Trm112 proteins are small partners best known for activating methyltransferases. The face of this one that the binder must cover poses a mixed chemical problem. Much of it is greasy: Ile3, Leu4, Ile16, Ile46, Pro47, Met49 and Leu50 offer oily surface that water covers poorly. Around that surface sit acids, Glu18, Glu23, Asp24 and Glu45, which attract positive charge and repel negative charge. Exposed backbone adds places for hydrogen bonds. A binder therefore has to match grease with grease and put the right polar groups at the edges.

Every structure and every outcome described here is computed; none has been measured, and whether any of these designs really binds is unknown.

Target, a Trm112 family protein from Candidatus Nitrosotalea sp. TS: MEILACPIDKHFPLDIFEVLSKEDVISEGAIFCSKCSRFYPIIDEIPIMLPDELRDKNQEMEFLKKYKDKLPEKIVSKGTPWHL

Starting design, a helical minibinder: QHQQQKKKKKKKKKRKKKDKKEYKILYLAGMQANKHFGESKAERRKLKRAMKEAETVEEMRRIVKRSITRIMKKSSKLADYMRVVFARLLELQ

In silico complex, binder last:
């Protein structure tokens, strides 16, 4: 998909992983840059594509714990800026 | 004949899935821009309704691009960051 690019390295297309969808909208999921291994969670329909200093590490670690069996290892165990 | 009907159904499902995927990504783009650039809850609800009521992916793209273009006129460090995120969308005319 040509719409979203990684804000760090301008890579596109990004990989999108659905965990929960509602009415053809992704409510929980993740966006992943295969070039730099950064991930951006989708929480309550909102992608968290923000600089690291504006991201909530505790919220995102809980997100990863909650969905560790639904998201790929490259995000959960090896993703940037943080992983389980 | 039966195989021909199966092929038609597969084509419809494939195109429907492709449209759904682009819709999902466009929805994410709209929510990303609207939430993080300080648009009000009321404006976000308006955008959500418009996106859900769009009858085609082309209409959806116009709605999202218009919203993003308006928001991207702001001058800030976060806006510069988001311009990278939306660069491909903003270049598509």
């Amino acid at each position: 998909m040509e719409i979203l690019a990684c804000p760090i390295d301008k890579h596109f297309p990004l990989d999108i992983f659905e965990v929960l969808s509602k009415e053809d909208v992704i409510s929980e999921g993740a966006i992943f840059c295969s070039k730099c291994s950064r991930f951006y969670p989708i929480i309550d329909e909102i992608p968290i594509m923000l600089p690291d200093e504006l991201r909530d590490k505790n919220q995102e670690m809980e997100f990863l714990k909650k969905y560790k069996d639904k998201l790929p290892e490259k995000i959960v165990s090896k993703g940037t800026p943080w992983h389980l | 004949q039966h195989q021909q009907q199966k092929k038609k159904k597969k084509k419809k499902k494939k195109r429907k899935k492709k449209d759904k995927k682009e819709y999902k990504i466009l929805y994410l783009a709209g929510m990303q821009a609207n939430k993080h650039f300080g648009e009000s809850k009321a404006e976000r609800r308006k955008l959500k309704r418009a996106m859900k009521e769009a009858e085609t992916v082309e209409e959806m793209r116009r709605i999202v691009k218009r919203s993003i273009t308006r928001i991207m006129k702001k001058s800030s460090k976060l806006a510069d960051y988001m311009r990278v995120v939306f660069a491909r969308l903003l270049e598509l005319q």

The starting design is the first reference. Each mutant carries several mutations in the binder, made together on the current reference. A mutant that comes out ahead becomes the new reference; otherwise the reference stays.

## Mutant 1: positions 27, 31 and 78

Q: The mutations are tyrosine 27 to histidine, methionine 31 to leucine and leucine 78 to phenylalanine. On helix 2, Tyr27 packs against the target's Val25 and Glu45 and hydrogen-bonds to that glutamate, while Met31 rests on the target's Ile46. Leu78, in a loop, only grazes the target's Leu50, Pro51 and Leu54. What happens to predicted binding?

A: Predicted binding is improved, and this mutant becomes the reference. His27 keeps the target's Val25 but gives up Glu45. Leu31 now touches both Glu45 and Ile46 of the target, and Phe78 packs firmly on its Leu54. Elsewhere, binder Arg15 gains a salt bridge with the target's Asp24, His36 reaches Ile46 and Phe37 reaches Leu50. The larger ring at 78 probably offers more greasy surface, though the three mutations cannot be credited separately.

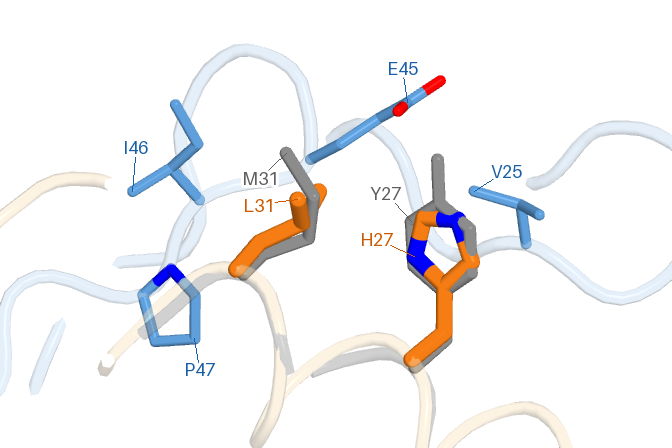
Close-up of tyrosine 27 to histidine and methionine 31 to leucine, with old side chains gray, new ones orange, and the target's Val25, Glu45, Ile46 and Pro47 blue. The close-ups each come from a single predicted structure, whose polar contacts are dashed; the text goes by what most predictions agree on, which may be fewer bonds.

## Mutant 2: positions 22, 27 and 48

Q: Now glutamate 22 becomes serine, histidine 27 becomes phenylalanine and lysine 48 becomes glycine. Glu22 has only a slight touch on the target's Met1, His27 packs on its Val25, and Lys48, on helix 3, forms a salt bridge with its Glu45. Does the complex tolerate all three?

A: It does not: the mutant scores far below the reference, which stays. The computation gives no reliable placement for the new side chains, so there are no new contacts to read. One likely contributor is the lost positive charge at 48, since glycine has nothing to offer the target's Glu45.

## Mutant 3: positions 22, 85 and 88

Q: Here glutamate 22 changes to methionine, valine 85 to tryptophan and arginine 88 to tyrosine. Glu22 still does little beyond grazing the target's Met1. On helix 5, Val85 packs on the target's Pro7 and Met49, and its backbone hydrogen-bonds with the backbone of Ala5. Arg88 lies against the target's Glu2, Ile3 and Phe12. Do larger side chains help?

A: The mutant falls far behind in the prediction, so the reference is kept. Met22 merely brushes the target's Glu2 and Ile3. Trp85 keeps all of valine's contacts, and Tyr88 swaps Glu2 for Ala5. Nearby, however, binder Tyr81 loses both its packing on the target's Met49 and its hydrogen bond to that residue's backbone. Tryptophan's bulk may be what disturbs Tyr81.

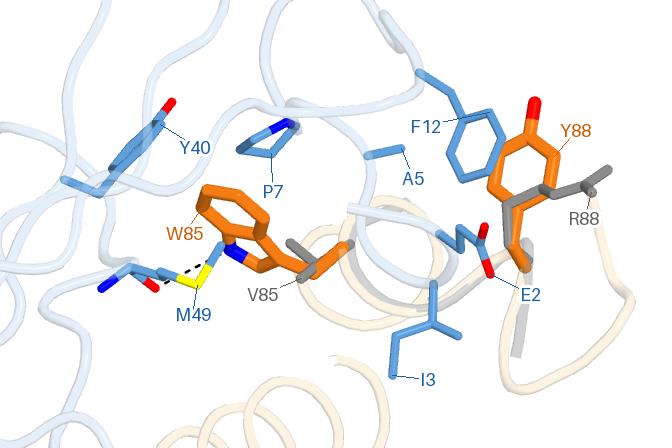
Close-up of valine 85 to tryptophan and arginine 88 to tyrosine, with the target's Glu2, Ile3, Ala5, Pro7, Phe12, Tyr40 and Met49.

## Mutant 4: positions 25, 35 and 86

Q: The mutations are isoleucine 25 to glutamine, lysine 35 to leucine and phenylalanine 86 to asparagine. Ile25 packs on the target's Ile3 and Ile16, Lys35 lies along its Ile46, and Phe86 covers its Leu4. Can amides stand in for two of these oily side chains?

A: This set is predicted to destabilize the complex strongly, and the reference does not change. No dependable pose emerges, so the new contacts are unknown. A reasonable inference is that the polar amides at 25 and 86 pair badly with the target's greasy Ile3, Ile16 and Leu4.

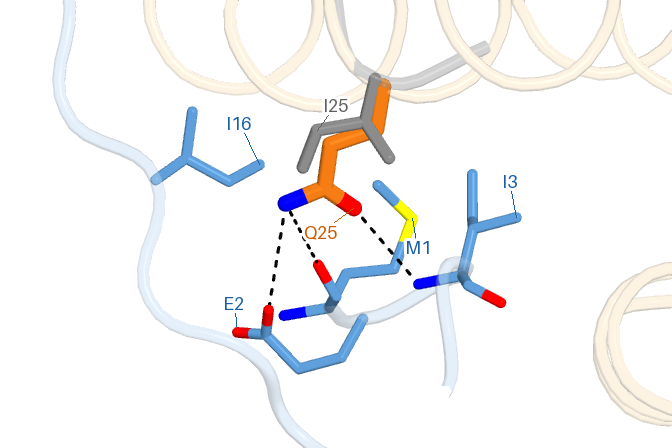
Close-up of isoleucine 25 to glutamine, with the target's Met1, Glu2, Ile3 and Ile16.

## Mutant 5: positions 24, 86 and 89

Q: Lysine 24 becomes isoleucine, phenylalanine 86 becomes leucine and leucine 89 becomes tyrosine. Lys24 packs on the target's Glu18, Asp24 and Ile26 and holds a salt bridge with Glu18. Phe86 sits on the target's Leu4, and Leu89 on its Ile3. Is this a fair exchange?

A: Predicted affinity is much lower, and the reference stands. Ile24 still touches the target's Asp24 and Ile26 but loses Glu18. Leu86 only skims Ile3 and Leu4, whereas Tyr89 remains packed on Ile3. Farther off, binder Leu31 comes away from the target's Ile46, and Tyr81 loses its hydrogen bond to the backbone of Met49. Leucine's smaller size at 86 may leave the target's Leu4 poorly covered.

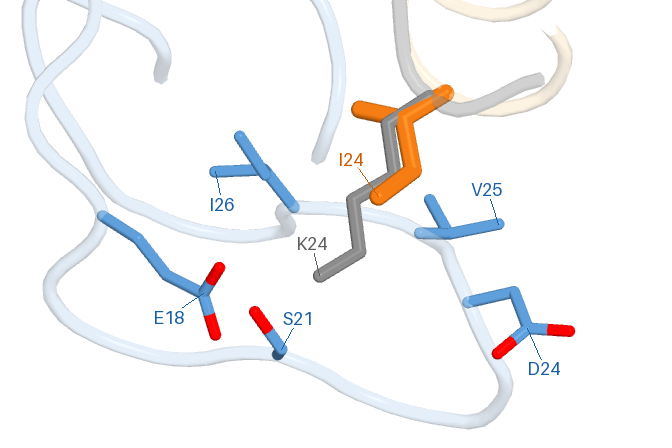
Close-up of lysine 24 to isoleucine, with the target's Glu18, Ser21, Asp24, Val25 and Ile26.

## Mutant 6: positions 20, 25 and 26

Q: Three neighbors on helix 2 change: lysine 20 to glutamate, isoleucine 25 to threonine and leucine 26 to alanine. Lys20 packs on the target's Asp24, Ile25 on its Ile3 and Ile16, and Leu26 on its Ile3. What does the prediction make of it?

A: The mutant scores far below the reference, which is retained. Glu20 now sits close to the target's Asp24, Thr25 holds Ile3 but not Ile16, and Ala26 hardly reaches Ile3. Binder Lys24 also loses its packing on the target's Glu18 and Ile26. Two negative charges side by side, Glu20 and the target's Asp24, probably repel each other, although the trimmed greasy side chains could matter just as much.

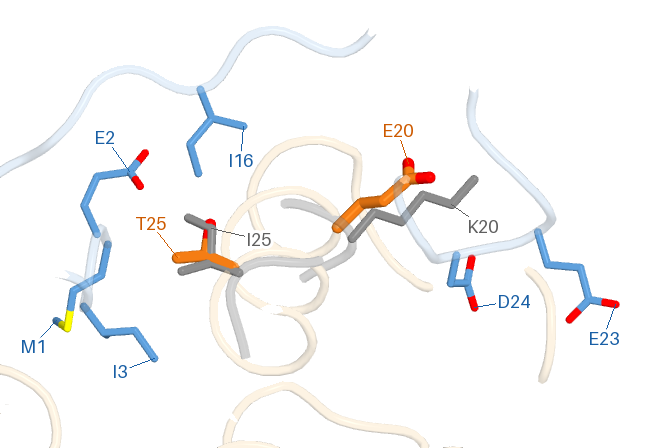
Close-up of isoleucine 25 to threonine and lysine 20 to glutamate, with the target's Met1, Glu2, Ile3, Ile16, Glu23 and Asp24.

## Mutant 7: positions 28, 78 and 85

Q: Leucine 28 changes to phenylalanine, phenylalanine 78 to asparagine and valine 85 to threonine. Leu28 packs on the target's Ile42 and Pro47, and Phe78 on its Leu54. Val85 covers the target's Pro7 and Met49 and pairs backbone to backbone with Ala5. Better or worse?

A: Much worse in the prediction, so the reference carries on. The model does not settle on a believable arrangement, and the fate of each contact cannot be read. Asparagine at 78 is a poor chemical match for the target's oily Leu54, which may be part of the cause.

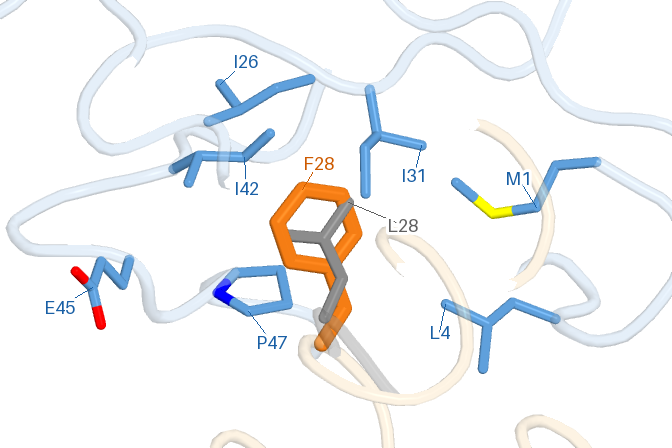
Close-up of leucine 28 to phenylalanine, with the target's Met1, Leu4, Ile26, Ile31, Ile42, Glu45 and Pro47.

## Mutant 8: positions 23, 31 and 89

Q: The mutations are tyrosine 23 to alanine, leucine 31 to aspartate and leucine 89 to proline. Tyr23 makes slight contact with the target's Asp24, Leu31 packs on its Glu45 and Ile46, and Leu89 on its Ile3. How does the complex respond?

A: Predicted binding is sharply reduced, leaving the reference in place. Again the binding pose is too uncertain to show what the new residues do. Aspartate 31 would bring a negative charge near the target's Glu45, a likely source of repulsion.

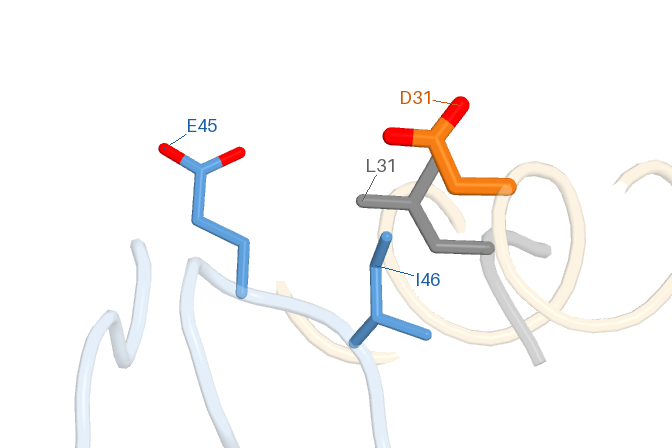
Close-up of leucine 31 to aspartate, laid onto the earlier design's pose, with the target's Glu45 and Ile46.

## Mutant 9: positions 25, 34 and 53

Q: Isoleucine 25 becomes leucine, asparagine 34 becomes alanine and glutamate 53 becomes aspartate. Ile25 packs on the target's Ile3 and Ile16. Asn34 and Glu53 have no lasting contact with the target. Can such mild mutations matter?

A: This mutant comes out ahead in the prediction and is the new reference. Leu25 touches the same two target isoleucines as before, and positions 34 and 53 still make no steady contact. The contacts therefore do not explain the gain, and nothing here shows which mutation brings it.

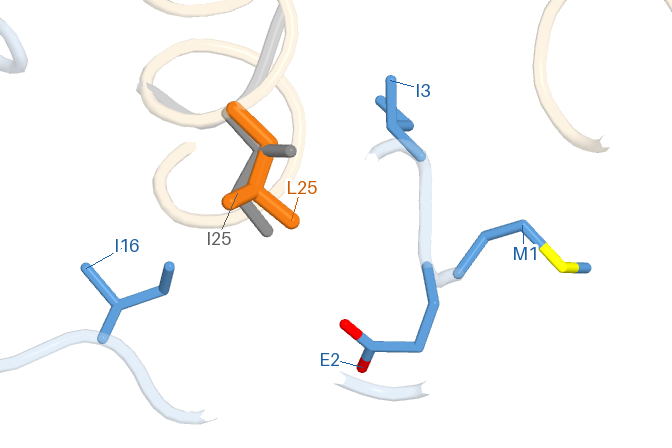
Close-up of isoleucine 25 to leucine, with the target's Met1, Glu2, Ile3 and Ile16.

## Mutant 10: positions 32, 60 and 92

Q: Glutamine 32 changes to alanine, methionine 60 to histidine and leucine 92 to phenylalanine. Gln32 packs on the target's Pro47 and Met49, and its side chain hydrogen-bonds to the backbone of Met49. The other two positions lie away from the target. Is the hydrogen bond missed?

A: Predicted binding is essentially unchanged, and the reference stays. Ala32 keeps only the target's Pro47, and binder His36 loses its packing on Ile46 and its hydrogen bond to the backbone of Pro47. In return, His27 trades packing on the target's Glu45 for a hydrogen bond to it, Phe78 gains Leu50 and Val85 gains Leu4. The gains may offset the losses.

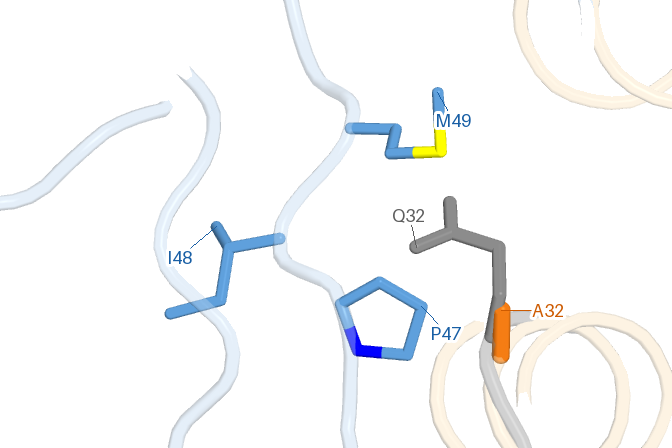
Close-up of glutamine 32 to alanine, with the target's Pro47, Ile48 and Met49.

## Mutant 11: positions 31, 32 and 84

Q: Glutamine 32 to alanine returns, now with leucine 31 to methionine and valine 84 to leucine. Leu31 packs on the target's Glu45 and Ile46, Gln32 on its Pro47 and Met49 with the hydrogen bond to the Met49 backbone, and Val84 on its Pro7 and Lys10. Does the new company change the result?

A: It does: the mutant scores below the reference, which remains. Met31 and Leu84 keep the contacts of the residues they replace, while Ala32 again holds only Pro47. Because alanine 32 also occurs in a mutant that breaks even, it does not obviously account for the drop, and the contacts do not reveal what does.

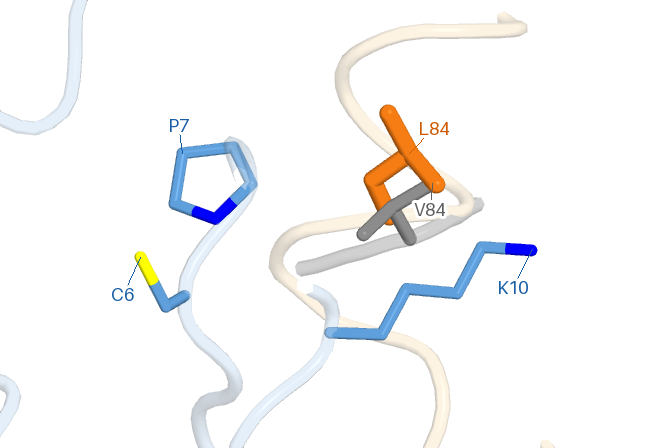
Close-up of valine 84 to leucine, with the target's Cys6, Pro7 and Lys10.

## Mutant 12: positions 23, 53 and 81

Q: The mutations are tyrosine 23 to arginine, aspartate 53 to asparagine and tyrosine 81 to phenylalanine. Tyr23 packs on the target's Asp24, and Asp53 makes no steady contact. Tyr81 covers the target's Pro7, Met49, Leu50 and Pro51 and hydrogen-bonds to the backbone of Met49 and Leu50. How much does that hydroxyl matter?

A: The prediction shows no real difference, so the reference is unchanged. Phe81 keeps all four packing contacts and loses the hydrogen bonds. Arg23 finds no steady partner, and binder Arg15 loses its salt bridge with the target's Asp24; His27 again exchanges packing on Glu45 for a hydrogen bond. The aromatic ring at 81 seems to supply most of what this spot needs.

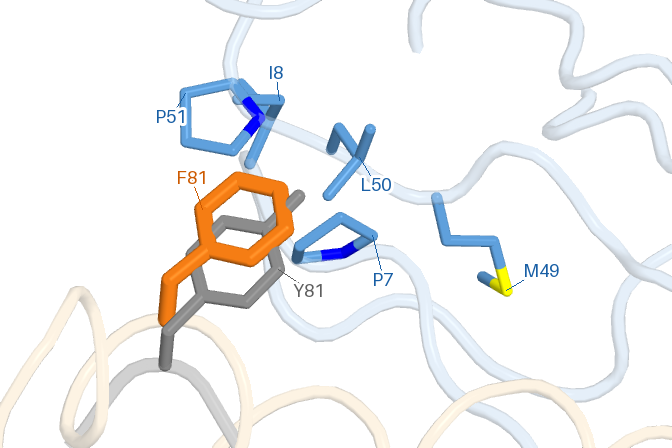
Close-up of tyrosine 81 to phenylalanine, with the target's Pro7, Ile8, Met49, Leu50 and Pro51.

## Mutant 13: positions 22, 25 and 85

Q: Glutamate 22 becomes lysine, leucine 25 becomes isoleucine and valine 85 becomes leucine. Glu22 just reaches the target's Ile3, Leu25 packs on its Ile3 and Ile16, and Val85 on its Pro7 and Met49, with the backbone pairing to Ala5. Which way does it go?

A: Neither way; the mutant scores level with the reference, which is kept. Ile25 spreads over the target's Met1, Ile3, Leu4 and Ile16. Leu85 adds Leu4 and preserves the rest, backbone pairing included. Lys22 still barely reaches Ile3, and Arg15 loses its salt bridge with Asp24. Swapping one greasy side chain for another of similar size probably changes little here.

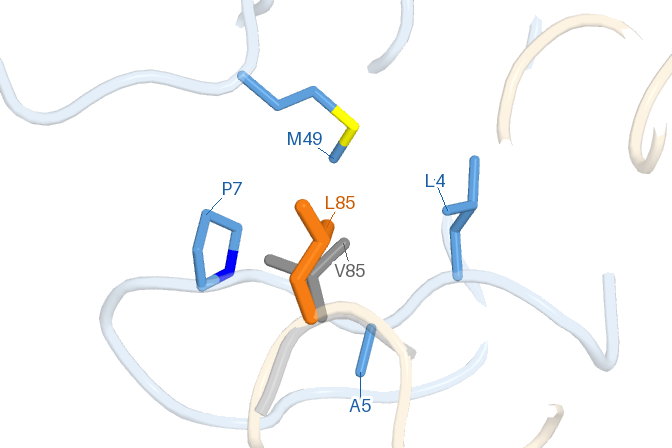
Close-up of valine 85 to leucine, with the target's Leu4, Ala5, Pro7 and Met49.

## Mutant 14: positions 25, 36 and 44

Q: Leucine 25 changes to methionine, histidine 36 to alanine and arginine 44 to asparagine. Leu25 packs on the target's Ile3 and Ile16. His36 packs on its Ile46 and Leu50 and hydrogen-bonds to the backbone of Pro47. Arg44 lightly touches Ile46. What is the predicted effect?

A: It is predicted to destabilize the complex by a wide margin, and the reference holds. Met25 keeps both target isoleucines, but Ala36 barely meets Leu50 and Asn44 touches nothing steadily. Tyr81 also loses its hydrogen bond to the Met49 backbone. Alanine is too small to fill histidine's place and cannot make its side-chain hydrogen bond, a plausible part of the loss.

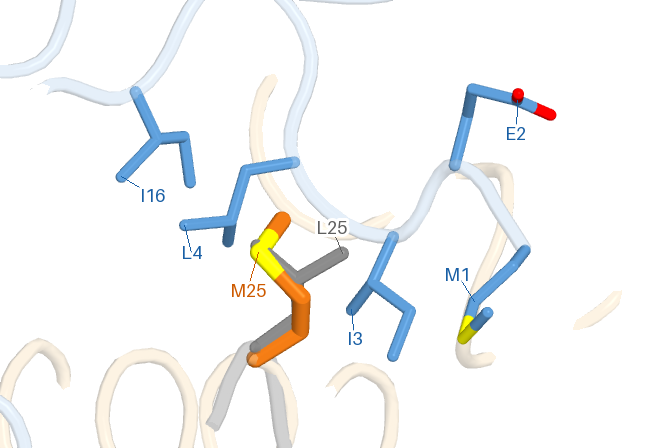
Close-up of leucine 25 to methionine, with the target's Met1, Glu2, Ile3, Leu4 and Ile16.

## Mutant 15: positions 28, 29 and 37

Q: Leucine 28 becomes valine, alanine 29 becomes lysine and phenylalanine 37 becomes leucine. Leu28 packs on the target's Ile42 and Pro47, Ala29 lightly meets its Ile3 and Leu4, and Phe37 packs on its Leu50. Is there room for these changes?

A: Apparently not, as predicted affinity is far lower and the reference persists. The pose is not trustworthy enough to list new contacts. Lysine 29 would place a charge beside the target's oily Ile3 and Leu4, which is probably unfavorable.

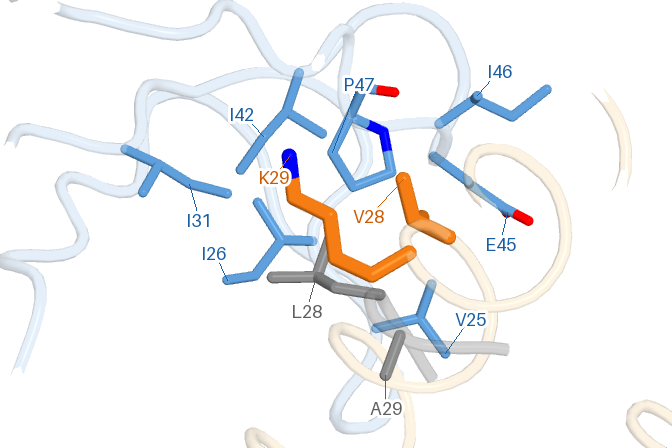
Close-up of leucine 28 to valine and alanine 29 to lysine, laid onto the earlier design's pose, with the target's Val25, Ile26, Ile31, Ile42, Glu45, Ile46 and Pro47.

## Mutant 16: positions 15, 27 and 86

Q: The mutations are arginine 15 to histidine, histidine 27 to methionine and phenylalanine 86 to isoleucine. Arg15 forms a salt bridge with the target's Asp24, His27 packs on its Val25 and Glu45, and Phe86 on its Leu4. Does the reference survive the challenge?

A: It survives, since predicted binding is reduced. His15 makes no steady contact, Met27 keeps only the target's Val25, and Ile86 just brushes Ile3 and Leu4. Binder Leu31 loses Glu45 and Ile46, and Gln32 loses its hydrogen bond to the Met49 backbone. A new salt bridge from Lys52 to the target's Glu23 and packing of Phe78 on Leu50 do not make up the difference. As with leucine earlier, a smaller side chain at 86 may cover Leu4 too thinly.

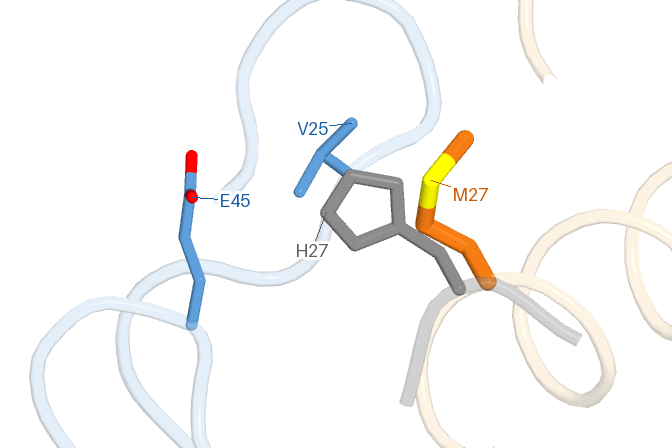
Close-up of histidine 27 to methionine, with the target's Val25 and Glu45.

## Mutant 17: positions 31, 36 and 81

Q: Leucine 31 changes to tyrosine, histidine 36 to phenylalanine and tyrosine 81 to leucine. Leu31 packs on the target's Glu45 and Ile46. His36 packs on Ile46 and Leu50 and hydrogen-bonds to the Pro47 backbone. Tyr81 covers Pro7, Met49, Leu50 and Pro51 and bonds to the backbone of Met49 and Leu50. What does the trade yield?

A: The mutant lands far behind in the prediction, and the reference is unaltered. Tyr31 keeps its predecessor's contacts, and Phe36 even adds the target's Ile48, but without the hydrogen bond. Leu81 retains only Pro7 and Pro51, and Arg15 loses its salt bridge with Asp24. Leucine lacks the broad aromatic ring that phenylalanine 81 preserves, which may explain part of the drop.

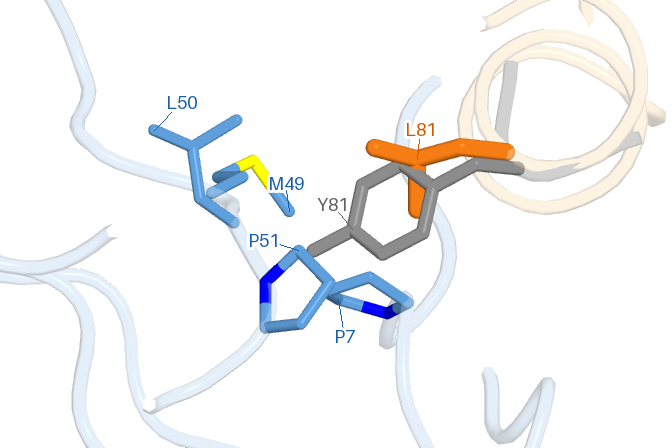
Close-up of tyrosine 81 to leucine, with the target's Pro7, Met49, Leu50 and Pro51.

## Mutant 18: positions 28, 44 and 81

Q: Leucine 28 becomes arginine, arginine 44 becomes glycine and tyrosine 81 becomes asparagine. Leu28 packs on the target's Ile42 and Pro47, Arg44 has a faint contact with Ile46, and Tyr81 has the broad contacts just described. Can polar groups work at 28 and 81?

A: Not in this combination: the mutant scores far below the reference, which stays. No clear pose is predicted, so the contacts remain unknown. Arginine's charge is a poor partner for the target's greasy Ile42 and Pro47, a likely but unisolated cause.

## Mutant 19: positions 15, 24 and 85

Q: Arginine 15 and lysine 24 both become asparagine, and valine 85 becomes isoleucine. Arg15 has its salt bridge with the target's Asp24. Lys24 packs on Glu18, Asp24 and Ile26 and forms a salt bridge with Glu18. Val85 packs on Pro7 and Met49 and pairs with the Ala5 backbone. What is the cost of removing two positive charges?

A: Almost none is predicted: the mutant matches the reference without displacing it. Asn15 makes no steady contact, but Asn24 hydrogen-bonds to the backbone of the target's Asp24 and Ile26, and Ile85 keeps everything valine has. Tyr23 loses Asp24, and Tyr81 loses its bond to the Met49 backbone. The new hydrogen bonds at 24 may compensate for the lost charge.

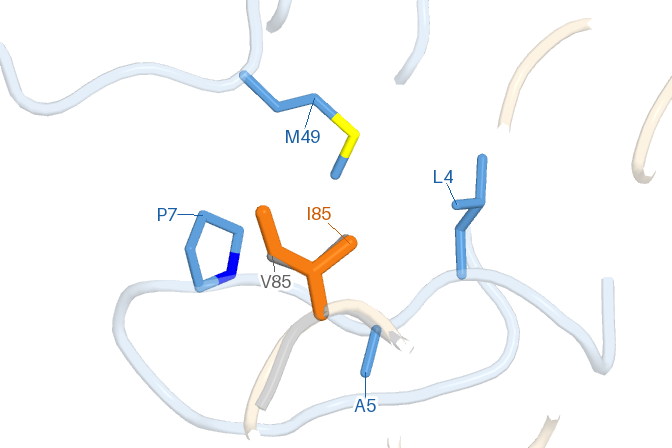
Close-up of valine 85 to isoleucine, with the target's Leu4, Ala5, Pro7 and Met49.

## The final design

Q: Which design is the overall best?

A: It is mutant 9, which is predicted to bind better than the starting design. It carries histidine 27, leucine 31 and phenylalanine 78 from mutant 1, plus its own leucine 25, alanine 34 and aspartate 53.

Final design: QHQQQKKKKKKKKKRKKKDKKEYKLLHLAGLQAAKHFGESKAERRKLKRAMKDAETVEEMRRIVKRSITRIMKKSSKFADYMRVVFARLLELQ

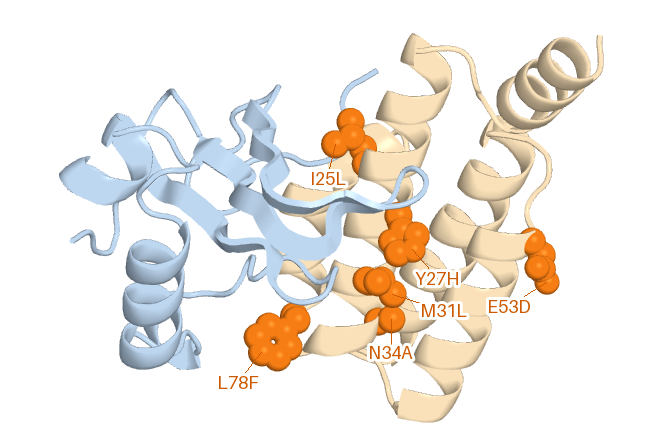
The whole final complex, with the target pale blue, the binder pale orange, and the side chains that differ from the start shown as orange spheres.

## What this target wants from a binder

Q: Which binder positions carry the interface, what does each need, and what is best avoided?

A: The predictions favor a greasy core on helices 2 and 5. Position 25 accepts leucine or isoleucine against the target's Ile3 and Ile16, while the sets with glutamine or threonine there fail. Leucine suits position 28; phenylalanine, valine and arginine all appear only in losing sets. Position 81 favors an aromatic ring, with or without the hydroxyl. Position 85 takes valine, leucine or isoleucine, and phenylalanine is the safest choice at 86.

At the edges, the predictions favor side chains that suit their polar surroundings. Histidine 36 both packs and hydrogen-bonds, and neither alanine nor phenylalanine appears in a successful replacement. Lysine 20 and lysine 48 lie near target acids, and the sets that remove them lose badly. Not every polar contact looks essential: position 24 tolerates asparagine, and sets without the Arg15 salt bridge or the Gln32 hydrogen bond can break even.

What the predictions count against is negative charge near the target's Asp24 or Glu45, and polar or charged groups facing its oily patch. Because mutations always arrive together, these remain well-supported suspicions about single positions, not proofs.